# Reading an antibody interface on interleukin-5

A tryptophan in a loop near the C-terminus of interleukin-5 from Notamacropus eugenii offers an antibody a broad aromatic surface to grip.

Target sequence: GIATGNPVSRLVTETLSLITAHRTLLIGNGTLRISIPDPQNHPLCIEEIFQGIETLKNQTAEENVVEKIFQNLSSLKGYITAKEKQCGGERRRVEQFLDYLEEFLRTINIEWNTEWTVES

Starting antibody Fv: VH: QVQLVQSGAEVKKPGSSVKVSCKASGGTLNIFTLSWVRQAPGQGLEYLGWILPQYGYTKYNEKFKGRVTITADKSTSTAYMELSSLRSEDTAVYYCARLGSLFFPDVGTRAYWGQGTMVTVSS VL: DVVMTQSPLSLPVTLGQPASISCRSSQSLVDSNGNILLYWFQQRPGQSPRRLIYKASSRSSGVPDRFSGSGSGTDFTLKISRVEAEDVGVYYCMQSVRLIYTFGQGTKLEIK

A model of the two together, with the target as the first chain:
Amino acid sequence: GIATGNPVSRLVTETLSLITAHRTLLIGNGTLRISIPDPQNHPLCIEEIFQGIETLKNQTAEENVVEKIFQNLSSLKGYITAKEKQCGGERRRVEQFLDYLEEFLRTINIEWNTEWTVES
Amino acid sequence: QVQLVQSGAEVKKPGSSVKVSCKASGGTLNIFTLSWVRQAPGQGLEYLGWILPQYGYTKYNEKFKGRVTITADKSTSTAYMELSSLRSEDTAVYYCARLGSLFFPDVGTRAYWGQGTMVTVSS
Amino acid sequence: DVVMTQSPLSLPVTLGQPASISCRSSQSLVDSNGNILLYWFQQRPGQSPRRLIYKASSRSSGVPDRFSGSGSGTDFTLKISRVEAEDVGVYYCMQSVRLIYTFGQGTKLEIK
């Protein structure tokens, strides 16, 4: 997207924009529940995020938007460590899942853009 | 240059607690994983746990769970490690360190170690 | 926990000669993207440790090219092509494949 100079920031920005632009339609009637990792485990539970996106894709009329989110997350996954973690969590509404996903994306972007993340 | 500057040496009695500070200068603390590691005299390195200061997320080595608490104050760029119920075997140099990235192992994050804080536990 | 085992624990070396330190992990240190989550640290006498190598083979800034790391999976090696007096110290491997990192026991390098 518009983010300059690096693919991680671009992928995060594009995905956040997609979530924001389509939030109401992604939430739908609010009945779907998705497992959200416990906040104490959360930075490393990307596989549970993928499961949540698959659940959402199967239950939404916004299939094309969810597919683009999935593709962006798949690309992002290649840049981050994929550690095995205990990710237990409660099932929550789609709105809460999207809040979690946004927070996860912001955390990644902050760590990527810190002055301490790159050796020159 | 970013530096991690730790509080001074402490002498403590068994059963008490110690709180070691670690201040980031030349940068901010709130955006990277900060680790705590200790080294008993003549011994190797032992990992205590980490904090991600932006969100307060922590993880502790199970050996120390219940006795160690790691916190951060973003406004002062200072992290803290508190060890309670001290025993003589807790005598060690305690380090704060940036050892690597939580998310990005391949981007070559810089590593930084504090100068160490000697904690002596004796009666 | 991931157990990290170093050998030898004591390594006397003649100046100018090569040195080799082995580190073995109880489980693979390779993540699903192929990253090798293995680090090497050097602790000179009386100093804080410093990172020499990340991702098994990448040298940190300011580390001389006589230091090299290699290996994959569970077996890793740190090599010093020509040992200098300033290389005296204790060398530690560390894994970050789990949330709680673990270190090897350390290898004390000495000039004989």
């Amino acid at each position: 997207g518009i983010a300059t100079g690096n693919p991680v920031s671009r992928l995060v920005t594009e995905t956040l924009s997609l979530i924001t632009a389509h939030r109401t339609l992604l939430i739908g009637n609010g009945t779907l529940r998705i497992s959200i990792p416990d906040p104490q485990n959360h930075p490393l539970c990307i596989e549970e995020i993928f499961q949540g996106i698959e659940t959402l894709k199967n239950q939404t009329a916004e299939e094309n938007v969810v597919e683009k989110i999935f593709q962006n997350l798949s690309s992002l996954k290649g840049y981050i460590t994929a550690k095995e973690k205990q990710c237990g969590g409660e099932r929550r509404r789609v709105e809460q899942f999207l809040d979690y996903l946004e927070e996860f994306l912001r955390t990644i972007n902050i760590e990527w853009n810190t002055e301490w993340t790159v050796e020159s | 240059q970013v530096q991690l500057v730790q509080s001074g040496a402490e002498v403590k009695k068994p059963g008490s607690s110690v709180k070691v500070s670690c201040k980031a200068s030349g940068g901010t603390l709130n955006i990277f994983t900060l680790s705590w590691v200790r080294q008993a005299p003549g011994q190797g390195l032992e990992y205590l746990g980490w904090i991600l200061p932006q969100y307060g997320y922590t993880k502790y080595n199970e050996k120390f769970k219940g006795r160690v608490t790691i916190t951060a104050d973003k406004s002062t760029s200072t992290a803290y490690m508190e060890l309670s119920s001290l025993r003589s075997e807790d005598t060690a140099v305690y380090y704060c360190a940036r050892l690597g990235s939580l998310f990005f192992p391949d981007v070559g994050t810089r590593a930084y170690w504090g100068q160490g804080t000697m904690v002596t536990v004796s009666s | 926990d991931v157990v990290m085992t170093q050998s030898p624990l004591s390594l006397p070396v003649t100046l100018g000669q090569p040195a080799s330190i082995s580190c073995r992990s109880s489980q693979s240190l390779v993540d699903s993207n192929g990253n090798i989550l293995l680090y090497w640290f050097q602790q000179r006498p009386g100093q804080s440790p410093r990172r020499l190598i990340y991702k098994a083979s990448s040298r940190s800034s300011g580390v001389p090219d006589r230091f090299s790391g290699s290996g994959s999976g569970t077996d890793f090696t740190l090599k010093i092509s020509r040992v200098e007096a300033e290389d005296v110290g204790v060398y530690y491997c560390m894994q970050s494949v789990r949330l709680i990192y673990t270190f090897g026991q350390g290898t004390k390098l000495e000039i004989k």

Every structure and effect described here comes from computer prediction, not measurement. Numbering is sequential along each chain. Antibody residues are labelled heavy-chain or light-chain, and all others are the target's.

Initially, several heavy-chain residues surround target Trp116. CDR-H3 hydrogen-bonds to Glu111 and covers a hydrophobic patch including Leu44, Ile80 and Ile108, while CDR-H2 meets the helix bearing Glu103, Thr107 and Ile110.

## Heavy-chain V107S/T109G

In CDR-H3, the valine touches target Trp112, and the threonine touches Trp116 and Thr117. Does V107S/T109G compromise recognition of the target?

No, predicted recognition is essentially unaffected, and the starting design stays. The antibody shifts, and glycine gives up the threonine's contacts. Serine now meets Trp116, which may compensate.

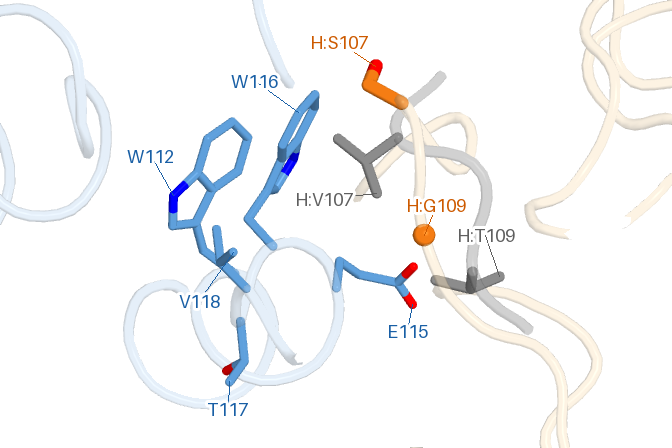
Heavy-chain V107S/T109G near target Trp112 and Trp116, with old side chains gray, new ones orange and target residues blue. Dashes in these pictures mark polar contacts in a single prediction; the text follows the consensus of the predictions, so the two can differ.

## Heavy-chain T109R and light-chain Y101W

The same threonine pairs its backbone with target Thr117, while the CDR-L3 tyrosine grazes Lys83. Does T109R/Y101W affect binding?

It seems to: predicted binding probably weakens. Arginine forms a salt bridge with Glu115, and tryptophan finds no steady partner. The pose moves and light-chain hydrogen bonds to target Thr81 and Lys83 disappear, perhaps outweighing the new bridge.

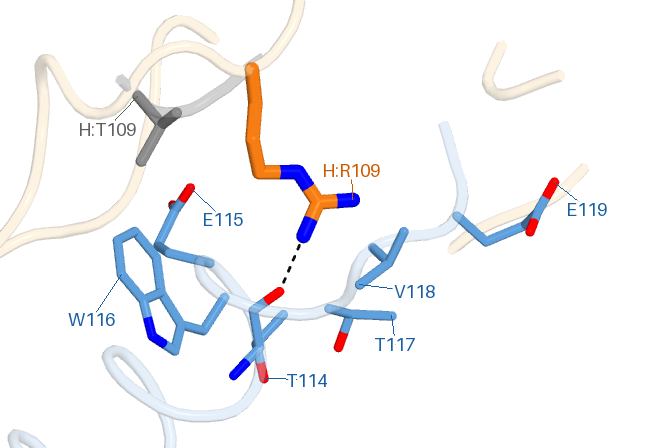
Heavy-chain T109R near target Thr114, Glu115 and Trp116.

## Heavy-chain P105A

This CDR-H3 proline rests against target Thr81. Should P105A go into affinity maturation?

It is optional; modelled binding seems unaffected, and the proline is kept. Alanine only brushes Tyr79 and Thr81, suggesting that the ring's packing is dispensable.

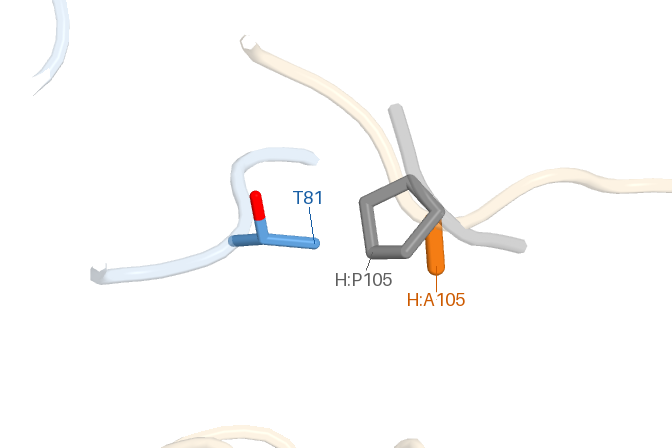
Heavy-chain P105A beside target Thr81.

## Heavy-chain Y112L

This tyrosine, at the end of CDR-H3, lies against target Trp116. What is the binding outcome of Y112L?

No meaningful shift is predicted, and the mutant is set aside. Leucine makes no lasting target contact, so the other residues around Trp116 may suffice.

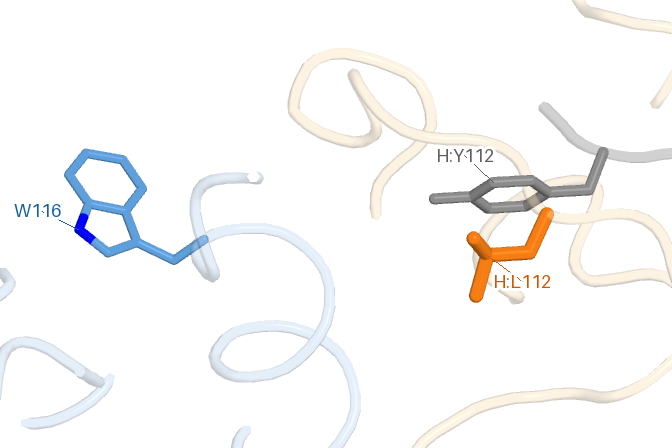
Heavy-chain Y112L with target Trp116.

## Heavy-chain R110K and light-chain S60D

The CDR-H3 arginine shares a backbone hydrogen bond with target Trp116 and touches Glu119, which the CDR-L2 serine skims. Is R110K/S60D going to bind worse?

Yes, probably worse in the model. Neither new residue holds the target steadily, and the antibody moves, losing a hydrogen bond to Glu111. Aspartate may repel Glu119, or lysine may replace arginine poorly.

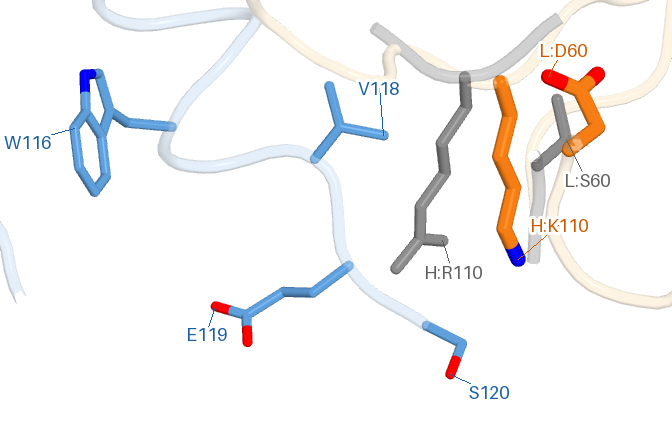
Heavy-chain R110K and light-chain S60D with target Trp116 and Glu119.

## Heavy-chain T33L/T109I

The CDR-H1 threonine just reaches target Glu111, while the CDR-H3 threonine contacts Trp116 and Thr117. What is the expected affinity change for T33L/T109I?

An increase is predicted, making this the best design so far. Isoleucine settles against Glu115, which also gains a salt bridge from heavy-chain Arg98. Leucine has no steady contact but could act indirectly, so the credit belongs to the pair.

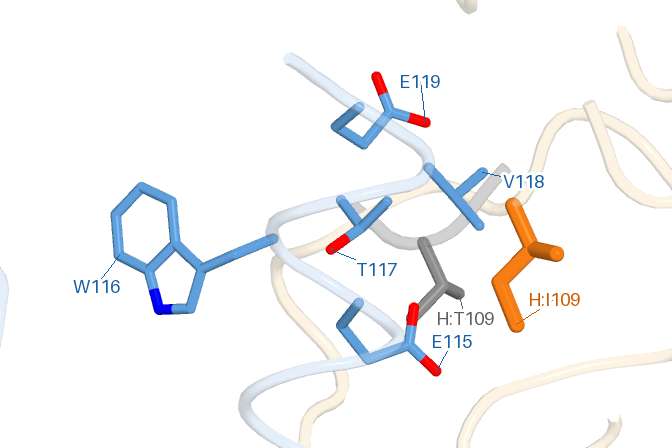
Heavy-chain T109I near target Glu115, Trp116 and Thr117.

## Heavy-chain Y55H/L102N

The CDR-H2 tyrosine touches target Glu103 and hydrogen-bonds to Thr107; the CDR-H3 leucine meets Leu44. Does Y55H/L102N compromise recognition?

Yes, predicted recognition is severely compromised. Histidine hydrogen-bonds to Glu103 and Thr107, and asparagine to Lys83, but that position no longer covers Leu44. Polar groups must shed water to bind, so these bonds may not repay the lost hydrophobic contact.

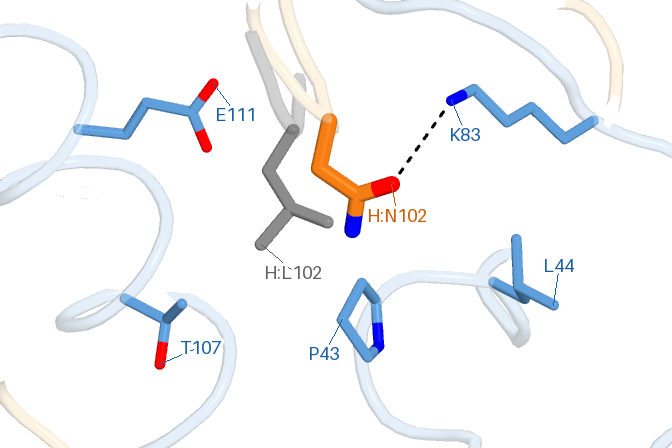
Heavy-chain L102N among target Pro43, Leu44 and Lys83.

## Heavy-chain Q54Y/G108P

The CDR-H2 glutamine grazes target Ile110, and the CDR-H3 glycine skims Glu115, Val118 and Glu119. Does Q54Y/G108P affect binding?

It doesn't appear to in the prediction, so the pair is not adopted. Tyrosine covers Ile110 and proline meets Trp116, but the CDR-H3 phenylalanines lose contact with target Phe104 and Ile108. Gains and losses may cancel.

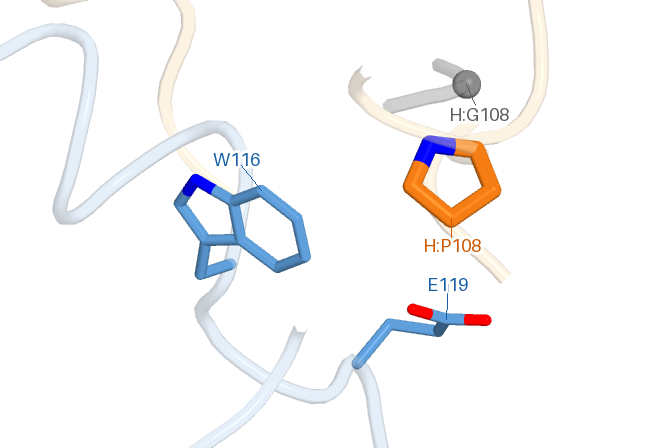
Heavy-chain G108P near target Trp116 and Glu119.

## Heavy-chain L102Y/R110L and light-chain N33R

In CDR-H3, the leucine touches target Leu44 and the arginine Val118. The CDR-L1 asparagine hydrogen-bonds to the backbone of Lys77, Gly78 and Ile80. Should L102Y/R110L/N33R go into affinity maturation?

No; it seems to undermine predicted binding badly. The complex cannot be modelled reliably, so contacts offer no explanation. Crowding by the larger tyrosine or arginine is one possibility.

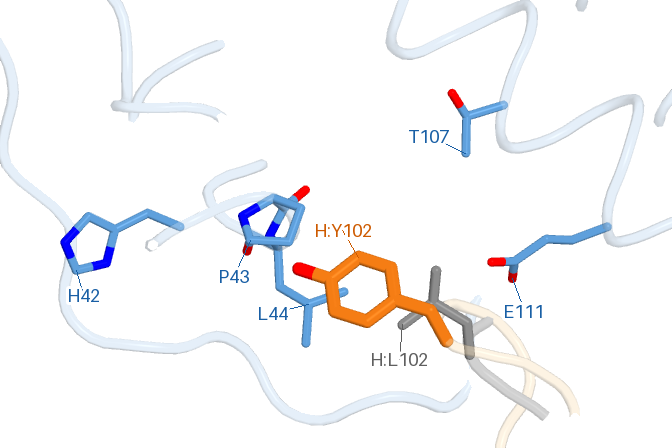
Heavy-chain L102Y with target His42, Pro43 and Leu44.

## Heavy-chain Q54Y

The glutamine makes only glancing contact with target Ile110. What is the binding outcome of Q54Y alone?

A predicted improvement, and this becomes the best design so far. Tyrosine lies against Ile110, where its ring plausibly buries more hydrophobic surface. This suggests that G108P masked the benefit earlier.

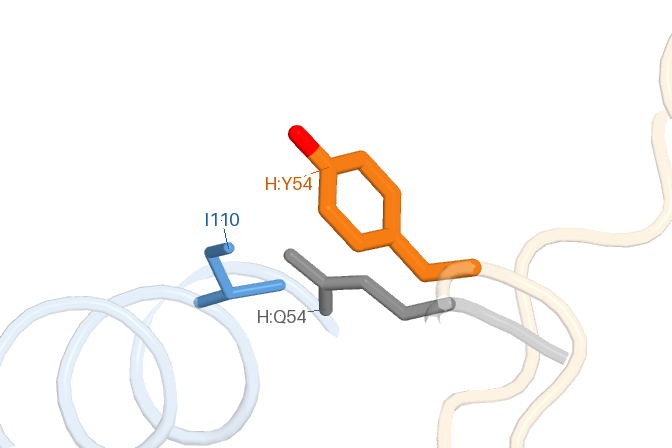
Heavy-chain Q54Y beside target Ile110, with the old binder laid onto the new pose.

## Heavy-chain I31N/G108P

The CDR-H1 isoleucine brushes target Thr114, while the glycine now has no steady partner. Is I31N/G108P going to bind worse?

Yes, it is predicted to. Asparagine reaches Ile110, but proline makes no stable contact. The pose shifts and heavy-chain Phe32 leaves target Thr107, Ile110 and Glu111. Proline may stiffen CDR-H3 unhelpfully in this background.

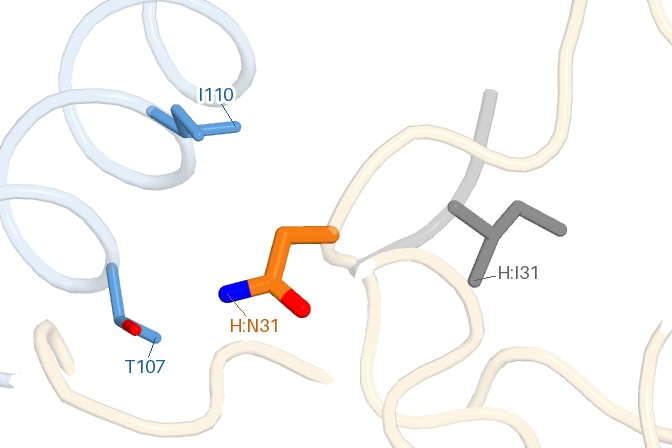
Heavy-chain I31N near target Thr107 and Ile110, with the old binder laid onto the new pose.

## Heavy-chain I31N/Y55K/G108P

The same pair now accompanies a substitution of the tyrosine that hydrogen-bonds to target Glu103 and Thr107. What is the expected affinity change for I31N/Y55K/G108P?

A slight increase is predicted, and all three enter the best design so far. Lysine forms a salt bridge with Glu103, asparagine touches Ile110 and Thr114, and proline meets Val118 and Glu119. Only Y55K separates this mutant from the previous one, so it accounts for the recovery, probably through charge pairing.

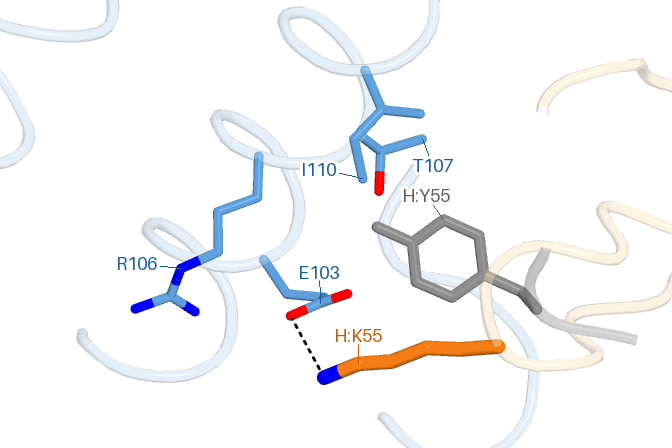
Heavy-chain Y55K near target Glu103 and Thr107.

## Heavy-chain Y54L

This tyrosine now hydrogen-bonds to target Glu103 as well as covering Ile110. Does Y54L compromise recognition?

Yes, modelled recognition suffers. Leucine still touches Ile110 but cannot supply the hydrogen bond. Since tyrosine also outperforms glutamine, the position seems to favor a broad ring with a polar tip.

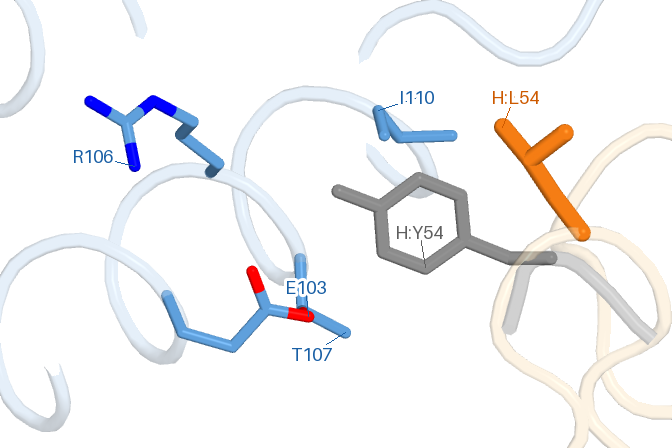
Heavy-chain Y54L near target Glu103 and Ile110.

## Heavy-chain I109V

In the best design so far, this isoleucine leans on target Trp116. Does I109V affect binding?

It seems to: computed binding weakens. Valine touches Glu115 instead, and heavy-chain Lys55 loses its salt bridge to target Glu103. Isoleucine's extra carbon may help seat the loop, with effects across the interface.

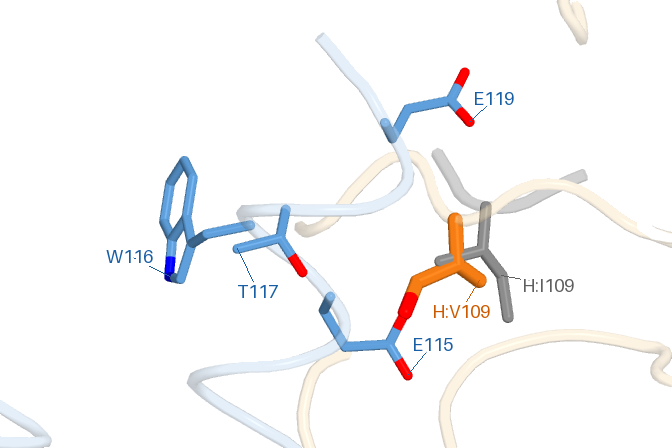
Heavy-chain I109V near target Glu115 and Trp116.

## Heavy-chain Y54M/L102Q/R110Q

The tyrosine contacts target Glu103 and Ile110, the leucine Leu44, and the arginine Thr117. Should Y54M/L102Q/R110Q go into affinity maturation?

No; predicted binding falls sharply. In a shifted pose, methionine meets Thr107, heavy-chain Gln102 engages target Glu111 without covering Leu44, and the other glutamine only grazes Val118. Lost hydrophobic packing is a plausible cause, though no single substitution can be blamed.

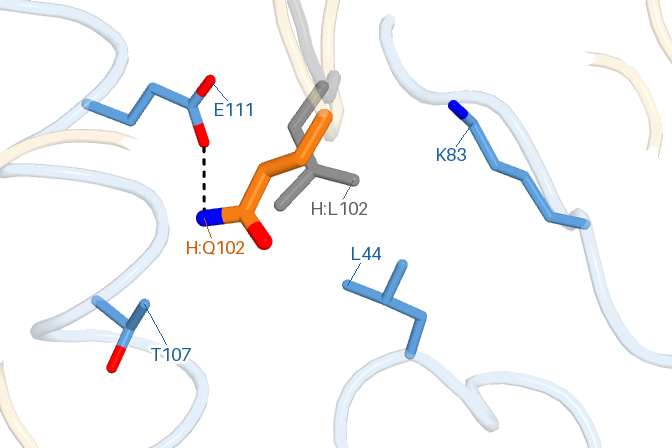
Heavy-chain L102Q with target Leu44 and Glu111.

## Heavy-chain I31N/T33L/Q54Y/Y55K/G108P/T109I

The best design overall carries these six substitutions. It is predicted to bind far better than the start, with moderate confidence in the modelled interface.

Final sequence: VH: QVQLVQSGAEVKKPGSSVKVSCKASGGTLNNFLLSWVRQAPGQGLEYLGWILPYKGYTKYNEKFKGRVTITADKSTSTAYMELSSLRSEDTAVYYCARLGSLFFPDVPIRAYWGQGTMVTVSS VL: DVVMTQSPLSLPVTLGQPASISCRSSQSLVDSNGNILLYWFQQRPGQSPRRLIYKASSRSSGVPDRFSGSGSGTDFTLKISRVEAEDVGVYYCMQSVRLIYTFGQGTKLEIK

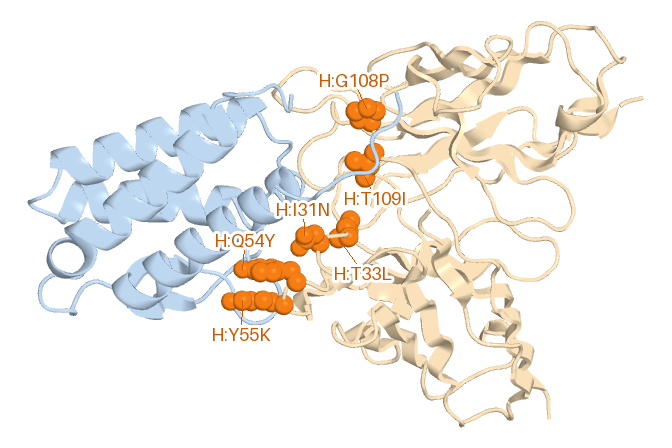
The final complex, with the target pale blue, the antibody pale orange and substituted side chains as orange spheres.

## What this target wants from a binder

The predictions favor a hydrophobic CDR-H3 core. Heavy-chain Leu102, Phe103 and Phe104 cover target Leu44, Ile80, Ile108 and Trp112, with hydrogen bonds securing Glu111 and Thr81. Light-chain Asn33 holds the target backbone nearby, and light-chain Arg51 pairs with target Glu119.

Around that core, they favor heavy-chain Tyr54 as an aromatic partner for target Ile110, and heavy-chain Ile109 over the smaller valine beside target Glu115 and Trp116. Positively charged heavy-chain Lys55 suits target Glu103, at least alongside I31N/G108P.

They discourage polar or bulkier replacements for heavy-chain Leu102, and replacing heavy-chain Arg110, although both warnings rest on combined substitutions. Extra hydrogen bonds appear a poor trade when they cost hydrophobic packing.